# Workshop: Residue Swaps in a Two-Helix Binder

The target is restriction endonuclease subunit S from *Thiolapillus* sp.

Target sequence: MPRLRFPEFREAGAWEEKKIEDYFSVRSSKRVLQKDWKTHGVPFYRTRELVSLYNNEPFSSEIFISEELFSEIAKKYGFPSEGDFLVSGVGTLGICYQVKAKDKFYFKDGNVLWYKQNGGIVSSFFYYCFHSDQIQNQILGQASISTVGTYTIQNAKVTKFLCPTVEKEQQKIAHCLSSLDEVIGLQAKKVQALKQHKKGLMQQLFP

Starting binder, the first parent: SEEYEELKREAREEIKELVAYGLDFDKIMLLAREDIEMNGVPGYSIEEFIKVVEEMARELLAEAAQ

Folding the sequences together gives this model.
Amino acid sequence: MPRLRFPEFREAGAWEEKKIEDYFSVRSSKRVLQKDWKTHGVPFYRTRELVSLYNNEPFSSEIFISEELFSEIAKKYGFPSEGDFLVSGVGTLGICYQVKAKDKFYFKDGNVLWYKQNGGIVSSFFYYCFHSDQIQNQILGQASISTVGTYTIQNAKVTKFLCPTVEKEQQKIAHCLSSLDEVIGLQAKKVQALKQHKKGLMQQLFP
Amino acid sequence: SEEYEELKREAREEIKELVAYGLDFDKIMLLAREDIEMNGVPGYSIEEFIKVVEEMARELLAEAAQ
């Protein structure tokens, strides 16, 4: 049970233990071979693109697939859509990307997990839940002290967490935390602007 | 076929990356088996391809140990 709970949910019952597979189909993408990689078209994400998205950094390089290929894959196998998540399975563990409404992309098989939403959980709430210690410790606990860890589809399916079952509680938690993230983001932009201004002054004041 | 030979080349490249990450044989094969089972090997035996990937993993791990 959480140590803090909004007053209106005190009588809503205990949070329940859930698994990722209770709310998501965990899968990989349909394989796209390098012969079909293009310099333009529908973005095609690898683990490195996921890391860049997570860190709000530009891509070091970009790969695409044709509109025609994407349409064929999407029709037959589906594609990441709003409310789904991409999750790292190797290398940089414990990161995710929440798919947005206007996103159009496909992704490389193997090292990136796709959490396809089955319903029953608010995706914005799950974003914060994913970053909680209860989930993070399981993802990072797959790594041994002496070796690099992996986070497989099977590991993800059985990852457990306590979850409020009332949708309005999930929504309120997500709204609270996203409002804080928005303020944090605005402050970070102000700090960056001041740093750039200071850098400019230094360049103009000193020869 | 051309597609099968390309699949082998890509698998070797991917295993090489996993070796560079420091993954051991068991973890490499766990990831590879998952991907092969999910995507298949069109027109070829999954079991035969897994054995090919096992040999690749052993070769690349042995090379990295030198």
């Amino acid at each position: 049970m959480p140590r803090l709970r909004f007053p209106e949910f005190r009588e809503a019952g205990a949070w329940e233990e859930k698994k990722i597979e209770d709310y998501f189909s965990v899968r990989s993408s349909k394989r796209v071979l390098q012969k079909d990689w293009k310099t333009h078209g529908v973005p095609f994400y690898r683990t490195r693109e996921l890391v860049s998205l997570y860190n709000n950094e530009p891509f070091s390089s970009e790969i695409f697939i044709s509109e025609e290929l994407f349409s064929e894959i999407a029709k037959k196998y589906g594609f990441p859509s709003e409310g789904d998540f991409l999750v790292s399975g190797v290398g940089t563990l414990g990161i995710c990307y929440q798919v947005k409404a206007k996103d159009k992309f496909y992704f490389k098989d193997g090292n990136v997990l796709w959490y396809k939403q089955n319903g029953g959980i608010v995706s914005s709430f799950f974003y914060y839940c994913f970053h909680s210690d209860q989930i993070q410790n399981q993802i990072l606990g797959q790594a041994s002290i002496s070796t690099v860890g992996t986070y497989t589809i099977q590991n993800a399916k059985v990852t457990k967490f306590l979850c409020p079952t009332v949708e309005k509680e999930q929504q309120k938690i997500a709204h609270c935390l996203s409002s804080l993230d928005e303020v944090i983001g605005l402050q970070a932009k102000k700090v960056q602007a001041l740093k750039q201004h200071k850098k400019g002054l230094m360049q103009q004041l000193f020869p | 076929s051309e597609e099968y030979e390309e699949l082998k080349r890509e698998a070797r490249e991917e295993i090489k990356e996993l070796v560079a990450y420091g993954l051991d044989f068991d973890k490499i094969m766990l990831l590879a088996r998952e991907d092969i089972e999910m995507n298949g090997v069109p027109g070829y035996s999954i079991e035969e391809f897994i054995k090919v990937v096992e040999e690749m993993a052993r070769e690349l791990l042995a090379e990295a140990a030198q």

No laboratory measurements were made: the structures and binding outcomes here are all computational predictions, and whether any design really binds is unknown.

## The end of helix 2, and helix 1 beside Gln34

Q: Asn39 lies near the end of the binder's helix 2, over the target loop that holds Ser29, Lys30 and Arg31. What does p.Asn39Gln do, lengthening the side chain but keeping its amide?

A: The variant is predicted to bind better, and it becomes the new parent. Asn39 hydrogen-bonds to the backbone of the target's Ser29 and Arg31 and rests against Lys30 and Arg31. Gln39 makes the same set of contacts, so they don't show where the gain comes from.

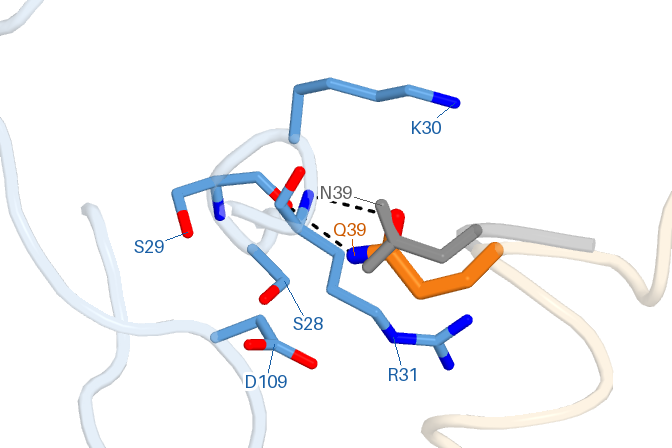
Close-up of p.Asn39Gln, with the old side chain gray, the new one orange and the target's Ser28, Ser29, Lys30, Arg31 and Asp109 blue. The close-ups each come from a single predicted structure, whose polar contacts are dashed; only those that persist from model to model count as bonds in the text.

Q: Glu13, in the binder's helix 1, hydrogen-bonds to the target's Gln34. How does p.Glu13His fare, trading an acid for a ring that is often neutral?

A: Predicted binding is reduced, so the parent stays as it was. His13 keeps the hydrogen bond to Gln34. The one listed loss is elsewhere, where the binder's Leu7 no longer packs against the target's Arg31. That is a small change, and the contacts give no firm reason for the result.

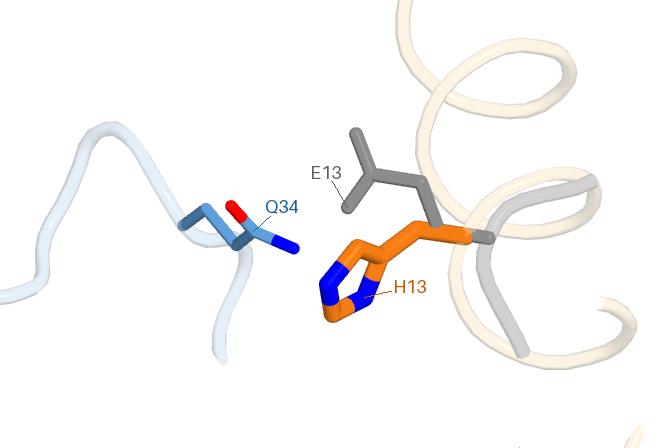
Close-up of p.Glu13His beside the target's Gln34.

## The Val90 and Thr150 patch, and the loops

Q: Tyr21 is near the end of helix 1 and Leu31 is in helix 2. Both lie against the target's Val90, with Gly91 also under Tyr21 and Thr150 under Leu31. What follows from p.Tyr21His together with p.Leu31Tyr?

A: This variant is predicted to bind far worse, and the parent is kept. The model can't place either new side chain reliably, so there are no new contacts to read. Tyrosine is bulkier than leucine and may crowd this patch, but with two swaps made at once, neither can be singled out.

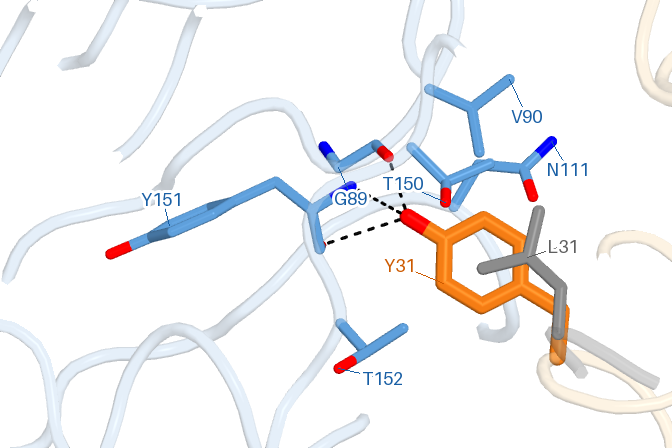
Close-up of p.Leu31Tyr near the target's Gly89, Val90, Asn111, Thr150, Tyr151 and Thr152.

Q: Leu23, in the loop between the helices, packs against the target's Val90, Val148 and Thr150. Gly40, just past helix 2, only grazes Arg31. What happens with p.Leu23Ala and p.Gly40Pro together?

A: A large predicted loss, and the parent doesn't change. Again the model gives no dependable position for either new residue. Alanine has much less hydrophobic surface than leucine, and proline stiffens the backbone, so either swap could plausibly contribute. The pair doesn't tell them apart.

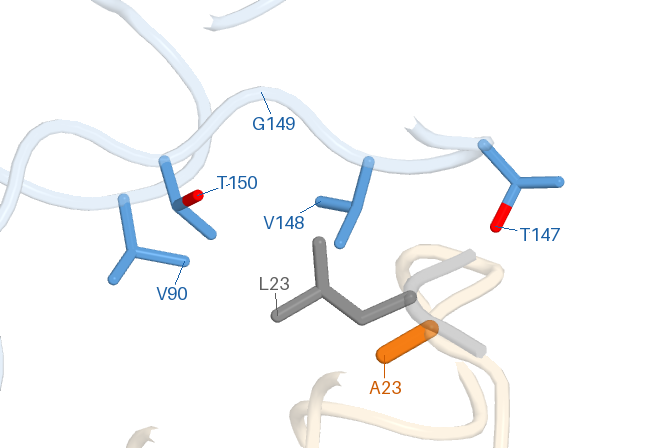
Close-up of p.Leu23Ala near the target's Val90, Thr147, Val148, Gly149 and Thr150.

## Helix 2 beside Ser28, Ile153 and Asp109

Q: Met38, late in helix 2, packs against the target's Ser28 and Ile153. What does an aromatic residue do here, in p.Met38Tyr?

A: Predicted affinity increases, and Tyr38 is carried forward in the new parent. It keeps both of methionine's contacts, reaches Arg27 as well, and hydrogen-bonds to the backbone of Ser28. The neighboring Gln39 gives up its packing on Lys30. Tyrosine probably suits this spot because it pairs a broad aromatic face with a polar group.

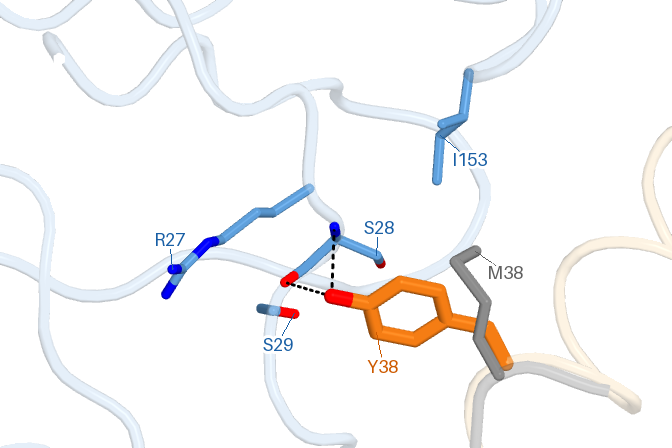
Close-up of p.Met38Tyr near the target's Arg27, Ser28, Ser29 and Ile153.

Q: How much rests on that new side chain? The variant p.Tyr38Ala cuts it back to a single methyl group.

A: The swap is predicted to bind worse, and the parent keeps Tyr38. Ala38 has no lasting contact with the target, so the packing on Arg27, Ser28 and Ile153 goes, along with the hydrogen bond to Ser28. Elsewhere, Glu6 gains a hydrogen bond to the backbone of Lys35, and Gln39 regains its packing on Lys30. These gains apparently don't make up for the missing ring.

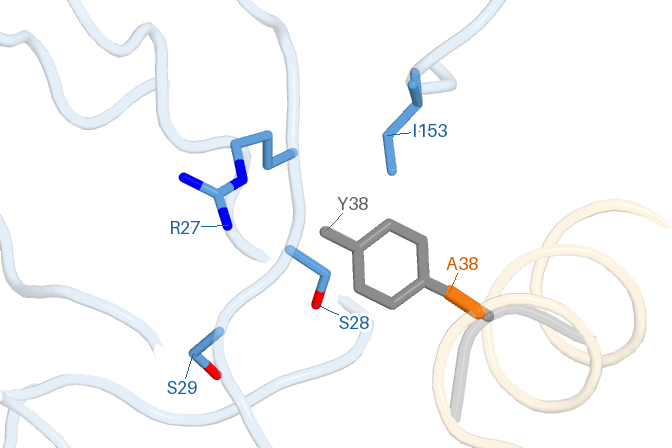
Close-up of p.Tyr38Ala near the target's Arg27, Ser28, Ser29 and Ile153.

Q: Asp35, in the middle of helix 2, forms a salt bridge with the target's Arg31 but also sits close to Asp109, another acid. What does p.Asp35Asn do, removing the charge and keeping nearly the same shape?

A: It is predicted to bind better and becomes the new parent. The salt bridge is gone, as is a hydrogen bond to the backbone of Gly110, though the packing on Gly110 remains. In return, Asn35 hydrogen-bonds to Asp109, the residue that Asp35 would repel. Relief of that repulsion likely outweighs the lost salt bridge. Away from the swap, Glu13 gains a hydrogen bond to Gln34 and Leu23 loses its contact with Val90.

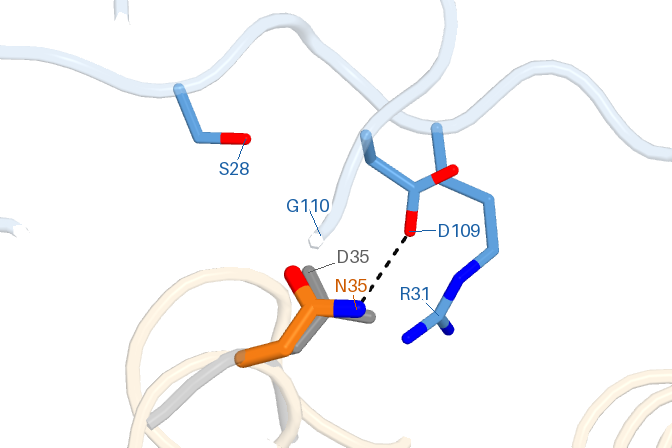
Close-up of p.Asp35Asn near the target's Ser28, Arg31, Asp109 and Gly110.

## Helix 1 near Leu33, and helix 2 near Thr152

Q: In helix 1, Leu7 packs against the target's Arg31 and Leu33, while Glu13 hydrogen-bonds to Gln34. What comes of p.Leu7Phe and p.Glu13Ala together?

A: The pair is expected to hurt binding, and the parent stays. Phe7 touches the same two residues as leucine did. Ala13 can't form the side-chain hydrogen bond to Gln34 and has no steady contact of its own, while nearby Glu14 picks up a salt bridge with Arg31. The lost hydrogen bond is one possible cause, but the two swaps are not tested separately here.

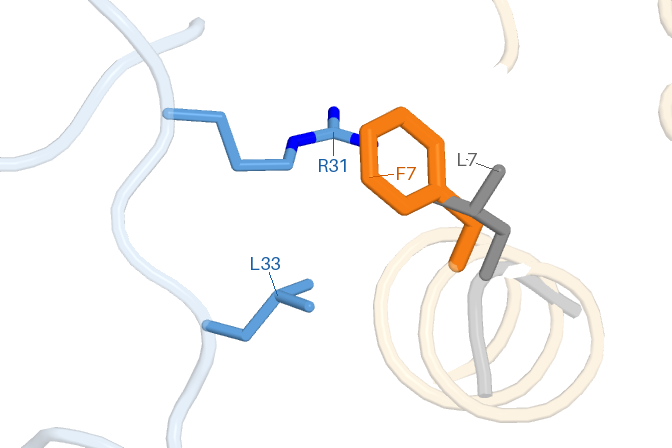
Close-up of p.Leu7Phe near the target's Arg31 and Leu33.

Q: Leu30 and Leu31 are neighbors in helix 2. Leu30 packs on the target's Thr152, and Leu31 on Val90 and Thr150. Can both become tyrosine, as p.Leu30Tyr and p.Leu31Tyr?

A: Predicted binding is greatly reduced, and the parent is unchanged. Neither tyrosine gets a position the model can be trusted on. Two large rings may be too much for a surface that holds two leucines, though this is only an inference. Tyr31 has now appeared in two poor variants, each time with a partner, so its own effect remains unknown.

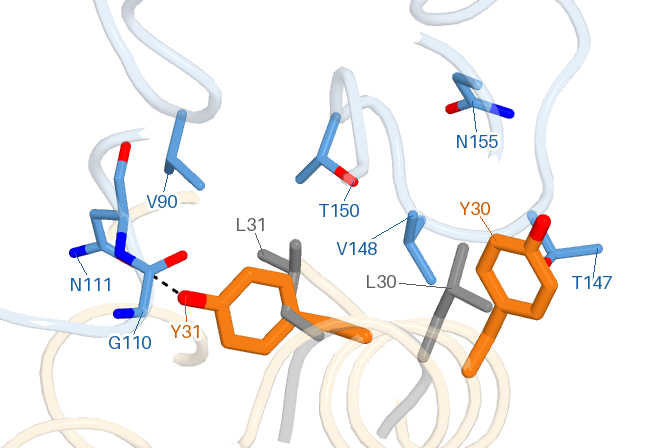
Close-up of p.Leu31Tyr and p.Leu30Tyr near the target's Val90, Gly110, Asn111, Thr147, Val148, Thr150 and Asn155.

## Helix 1, from Arg9 to Tyr21

Q: The parent now carries Tyr38 and Asn35. In this new setting, what does p.Glu13His do?

A: Predicted binding is essentially unchanged, so the swap is not carried forward. His13 again keeps the hydrogen bond to Gln34. Glu17 gains a salt bridge with the target's Arg48, while Leu7 loses its packing on Arg31 and Glu10 its packing on Gln34. These changes may roughly cancel. The same swap looked harmful in the earlier parent, so its effect seems to depend on the rest of the binder.

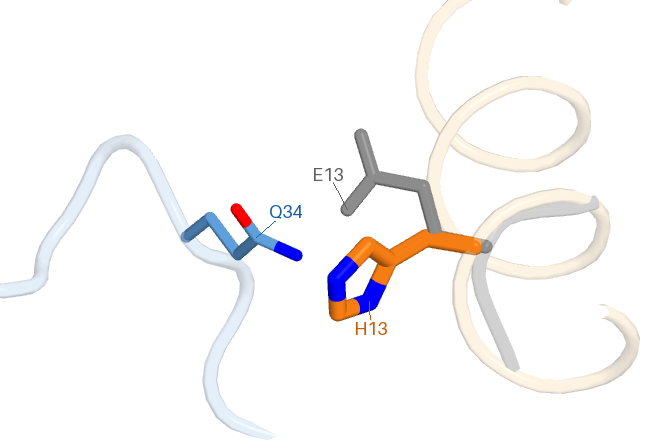
Close-up of p.Glu13His beside the target's Gln34.

Q: Arg9 is in helix 1 but has no steady contact with the target. Does p.Arg9Ala matter?

A: Predicted affinity stays about the same, and the parent keeps Arg9. Ala9 has no steady contact either, which fits a position away from the interface. Some neighbors do shift: Glu6 and Glu10 gain salt bridges with Lys35 and Lys108, but Glu10 also comes close to Asp109. Glu6 loses its packing on Leu33, Glu10 its packing on Gln34, and Glu13 its hydrogen bond to Gln34.

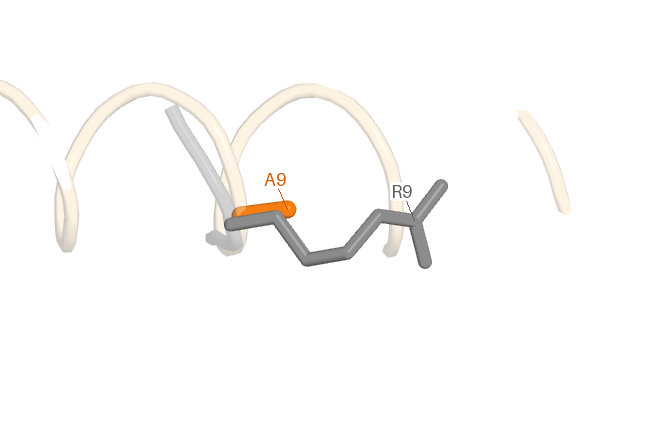
Close-up of p.Arg9Ala, where no target residue is close enough to be drawn.

Q: Tyr21 covers the target's Val90 and Gly91. What does p.Tyr21Gly do, taking the side chain away entirely?

A: The variant is predicted to bind worse, and Tyr21 stays in the parent. Gly21 leaves Val90 and Gly91 uncovered and only lightly brushes Val148. Leu23 also loses its contact with Thr150. The likeliest reason is the loss of the aromatic ring's packing surface.

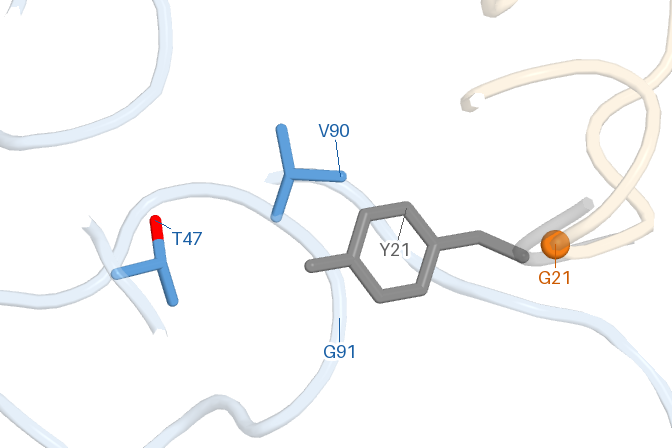
Close-up of p.Tyr21Gly near the target's Thr47, Val90 and Gly91.

## Lys108, Val90 and the edges of the interface

Q: Glu14, in helix 1, forms a salt bridge with the target's Lys108 but lies close to Asp109. Leu31 still packs on Val90 and Thr150. What do p.Glu14Asn and p.Leu31Val do together?

A: Together they bring a predicted gain, and the variant becomes the new parent. Asn14 holds Lys108 through a hydrogen bond and no longer sets a negative charge beside Asp109, which may help. Val31 keeps both of leucine's contacts with less bulk. Glu10 gains a salt bridge with Lys108, at the price of its own closeness to Asp109, and Glu17 gains a hydrogen bond to Asn111. Some packing by Glu6, Leu7 and Glu10 is lost. How the benefit divides between the two swaps is unknown.

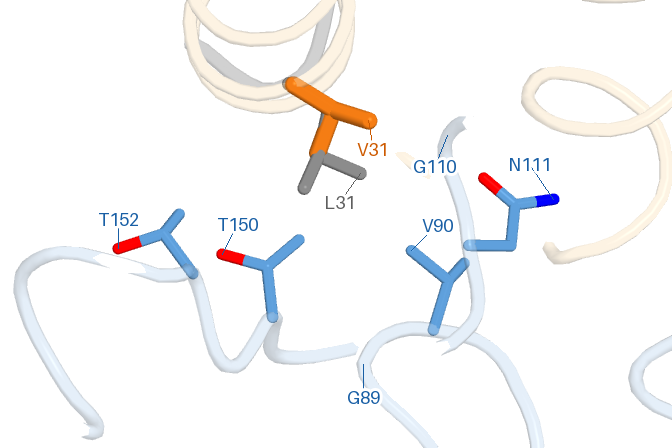
Close-up of p.Leu31Val near the target's Gly89, Val90, Gly110, Asn111, Thr150 and Thr152.

Q: Leu18, in helix 1, packs on the target's Val90, and Gln39 holds the Ser29 to Arg31 loop. What follows from p.Leu18Gln with p.Gln39Gly?

A: The variant is predicted to bind far worse, and the parent stands. Gln18 trades the Val90 contact for a hydrogen bond to Asn111. Gly39, with no side chain, loses the hydrogen bonds to the backbone of Ser29 and Arg31 and merely grazes Arg31. Tyr38 loses its hydrogen bond to Ser28 too. Both swaps give up contacts, so the blame can't be divided.

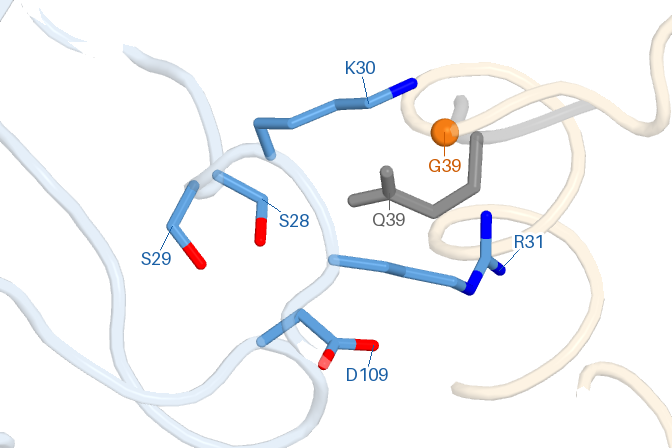
Close-up of p.Gln39Gly near the target's Ser28, Ser29, Lys30, Arg31 and Asp109.

Q: What if position 39 becomes acidic while Tyr21 shrinks, in p.Tyr21Thr with p.Gln39Asp?

A: Predicted affinity decreases sharply, and the parent is kept. Thr21 has only faint contact with Val90, Gly91 and Val148. Asp39 forms a salt bridge with Arg31, but it loses the hydrogen bonds to the loop's backbone and puts a negative charge near Asp109. That repulsion is a plausible part of the loss. Hydrogen bonds from Glu10, Glu17 and Asn35 disappear as well, and the pair leaves each swap's share open.

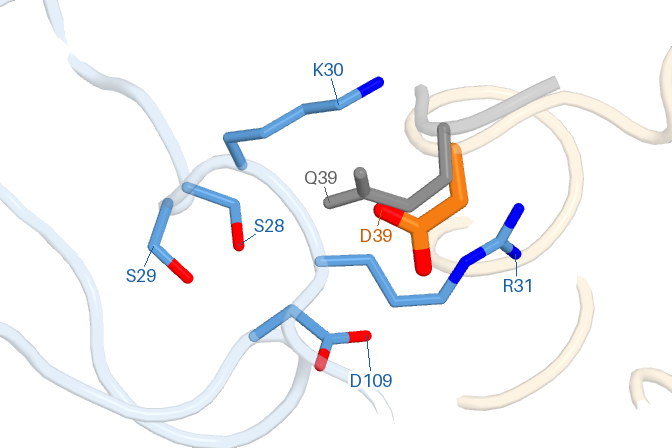
Close-up of p.Gln39Asp near the target's Ser28, Ser29, Lys30, Arg31 and Asp109.

Q: Gly22 starts the loop between the helices and scarcely meets the target's Val148. Could a large ring use the space, in p.Gly22Phe?

A: The swap is predicted to bind worse, and the parent remains. Phe22 does pack on Val90, Gly149 and Thr150, and Lys27 gains contacts with Thr147 and Val148. However, Leu23 loses its packing on Val148 and Thr150, and Lys27 its packing on Thr150. The bulky ring probably competes with the neighboring Leu23 for the same surface.

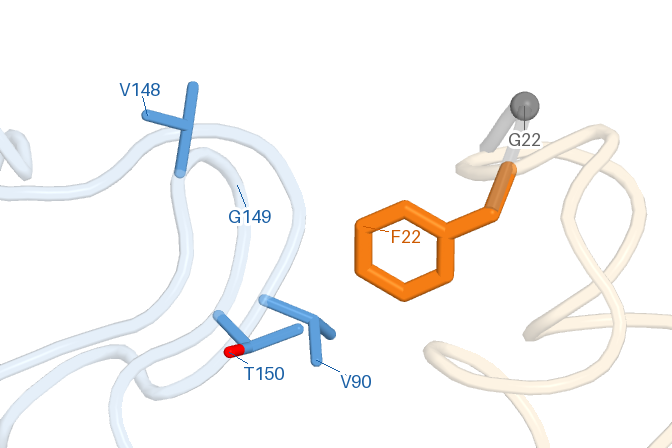
Close-up of p.Gly22Phe near the target's Val90, Val148, Gly149 and Thr150.

## The finished complex

The best design overall is the last parent, which carries Asn14, Val31, Asn35, Tyr38 and Gln39. It is predicted to bind far better than the starting binder.

Final design: SEEYEELKREARENIKELVAYGLDFDKIMLVARENIEYQGVPGYSIEEFIKVVEEMARELLAEAAQ

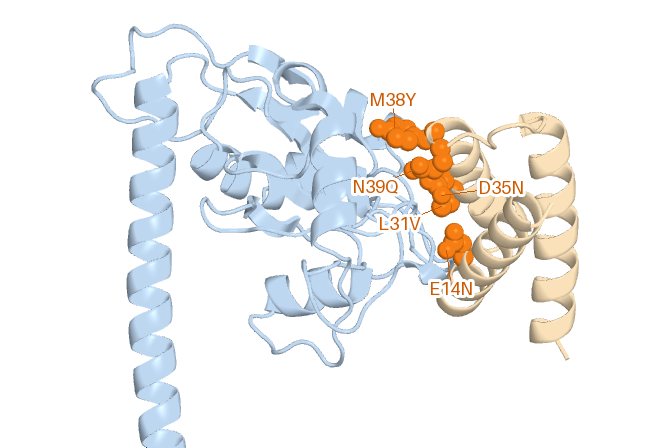
The whole final complex, with the target pale blue, the binder pale orange and the side chains that differ from the start shown as orange spheres.

## What this target wants from a binder

The predictions favor a hydrophobic center with polar, carefully charged edges. At the center, Leu18, Tyr21, Leu23 and Val31 of the binder cover the target's Val90, Val148 and Thr150. Position 21 favors a broad aromatic side chain, since glycine alone is predicted to be worse. Position 31 accepts a compact aliphatic residue, while tyrosine there appears only in poor pairs. Gly22 is best left small.

At the end of helix 2, position 38 favors tyrosine, which is predicted to beat both methionine and alanine against Arg27, Ser28 and Ile153. Position 39 favors a neutral side chain long enough to hydrogen-bond to the Ser29 and Arg31 backbone. Glutamine is predicted to beat asparagine, while glycine and aspartate were tried only in pairs that fared badly.

Near Asp109, the predictions favor neutral amides over acids. Asparagine at 35 shows this on its own, and asparagine at 14 agrees, though it arrived with another swap. A salt bridge with Arg31 or Lys108 can cost more than it brings if it also crowds Asp109.

Position 9 appears free to vary, and position 13 depends on its surroundings. The main things to avoid are new acids beside Asp109, lost packing over Val90, and added bulk that pushes a good neighbor aside.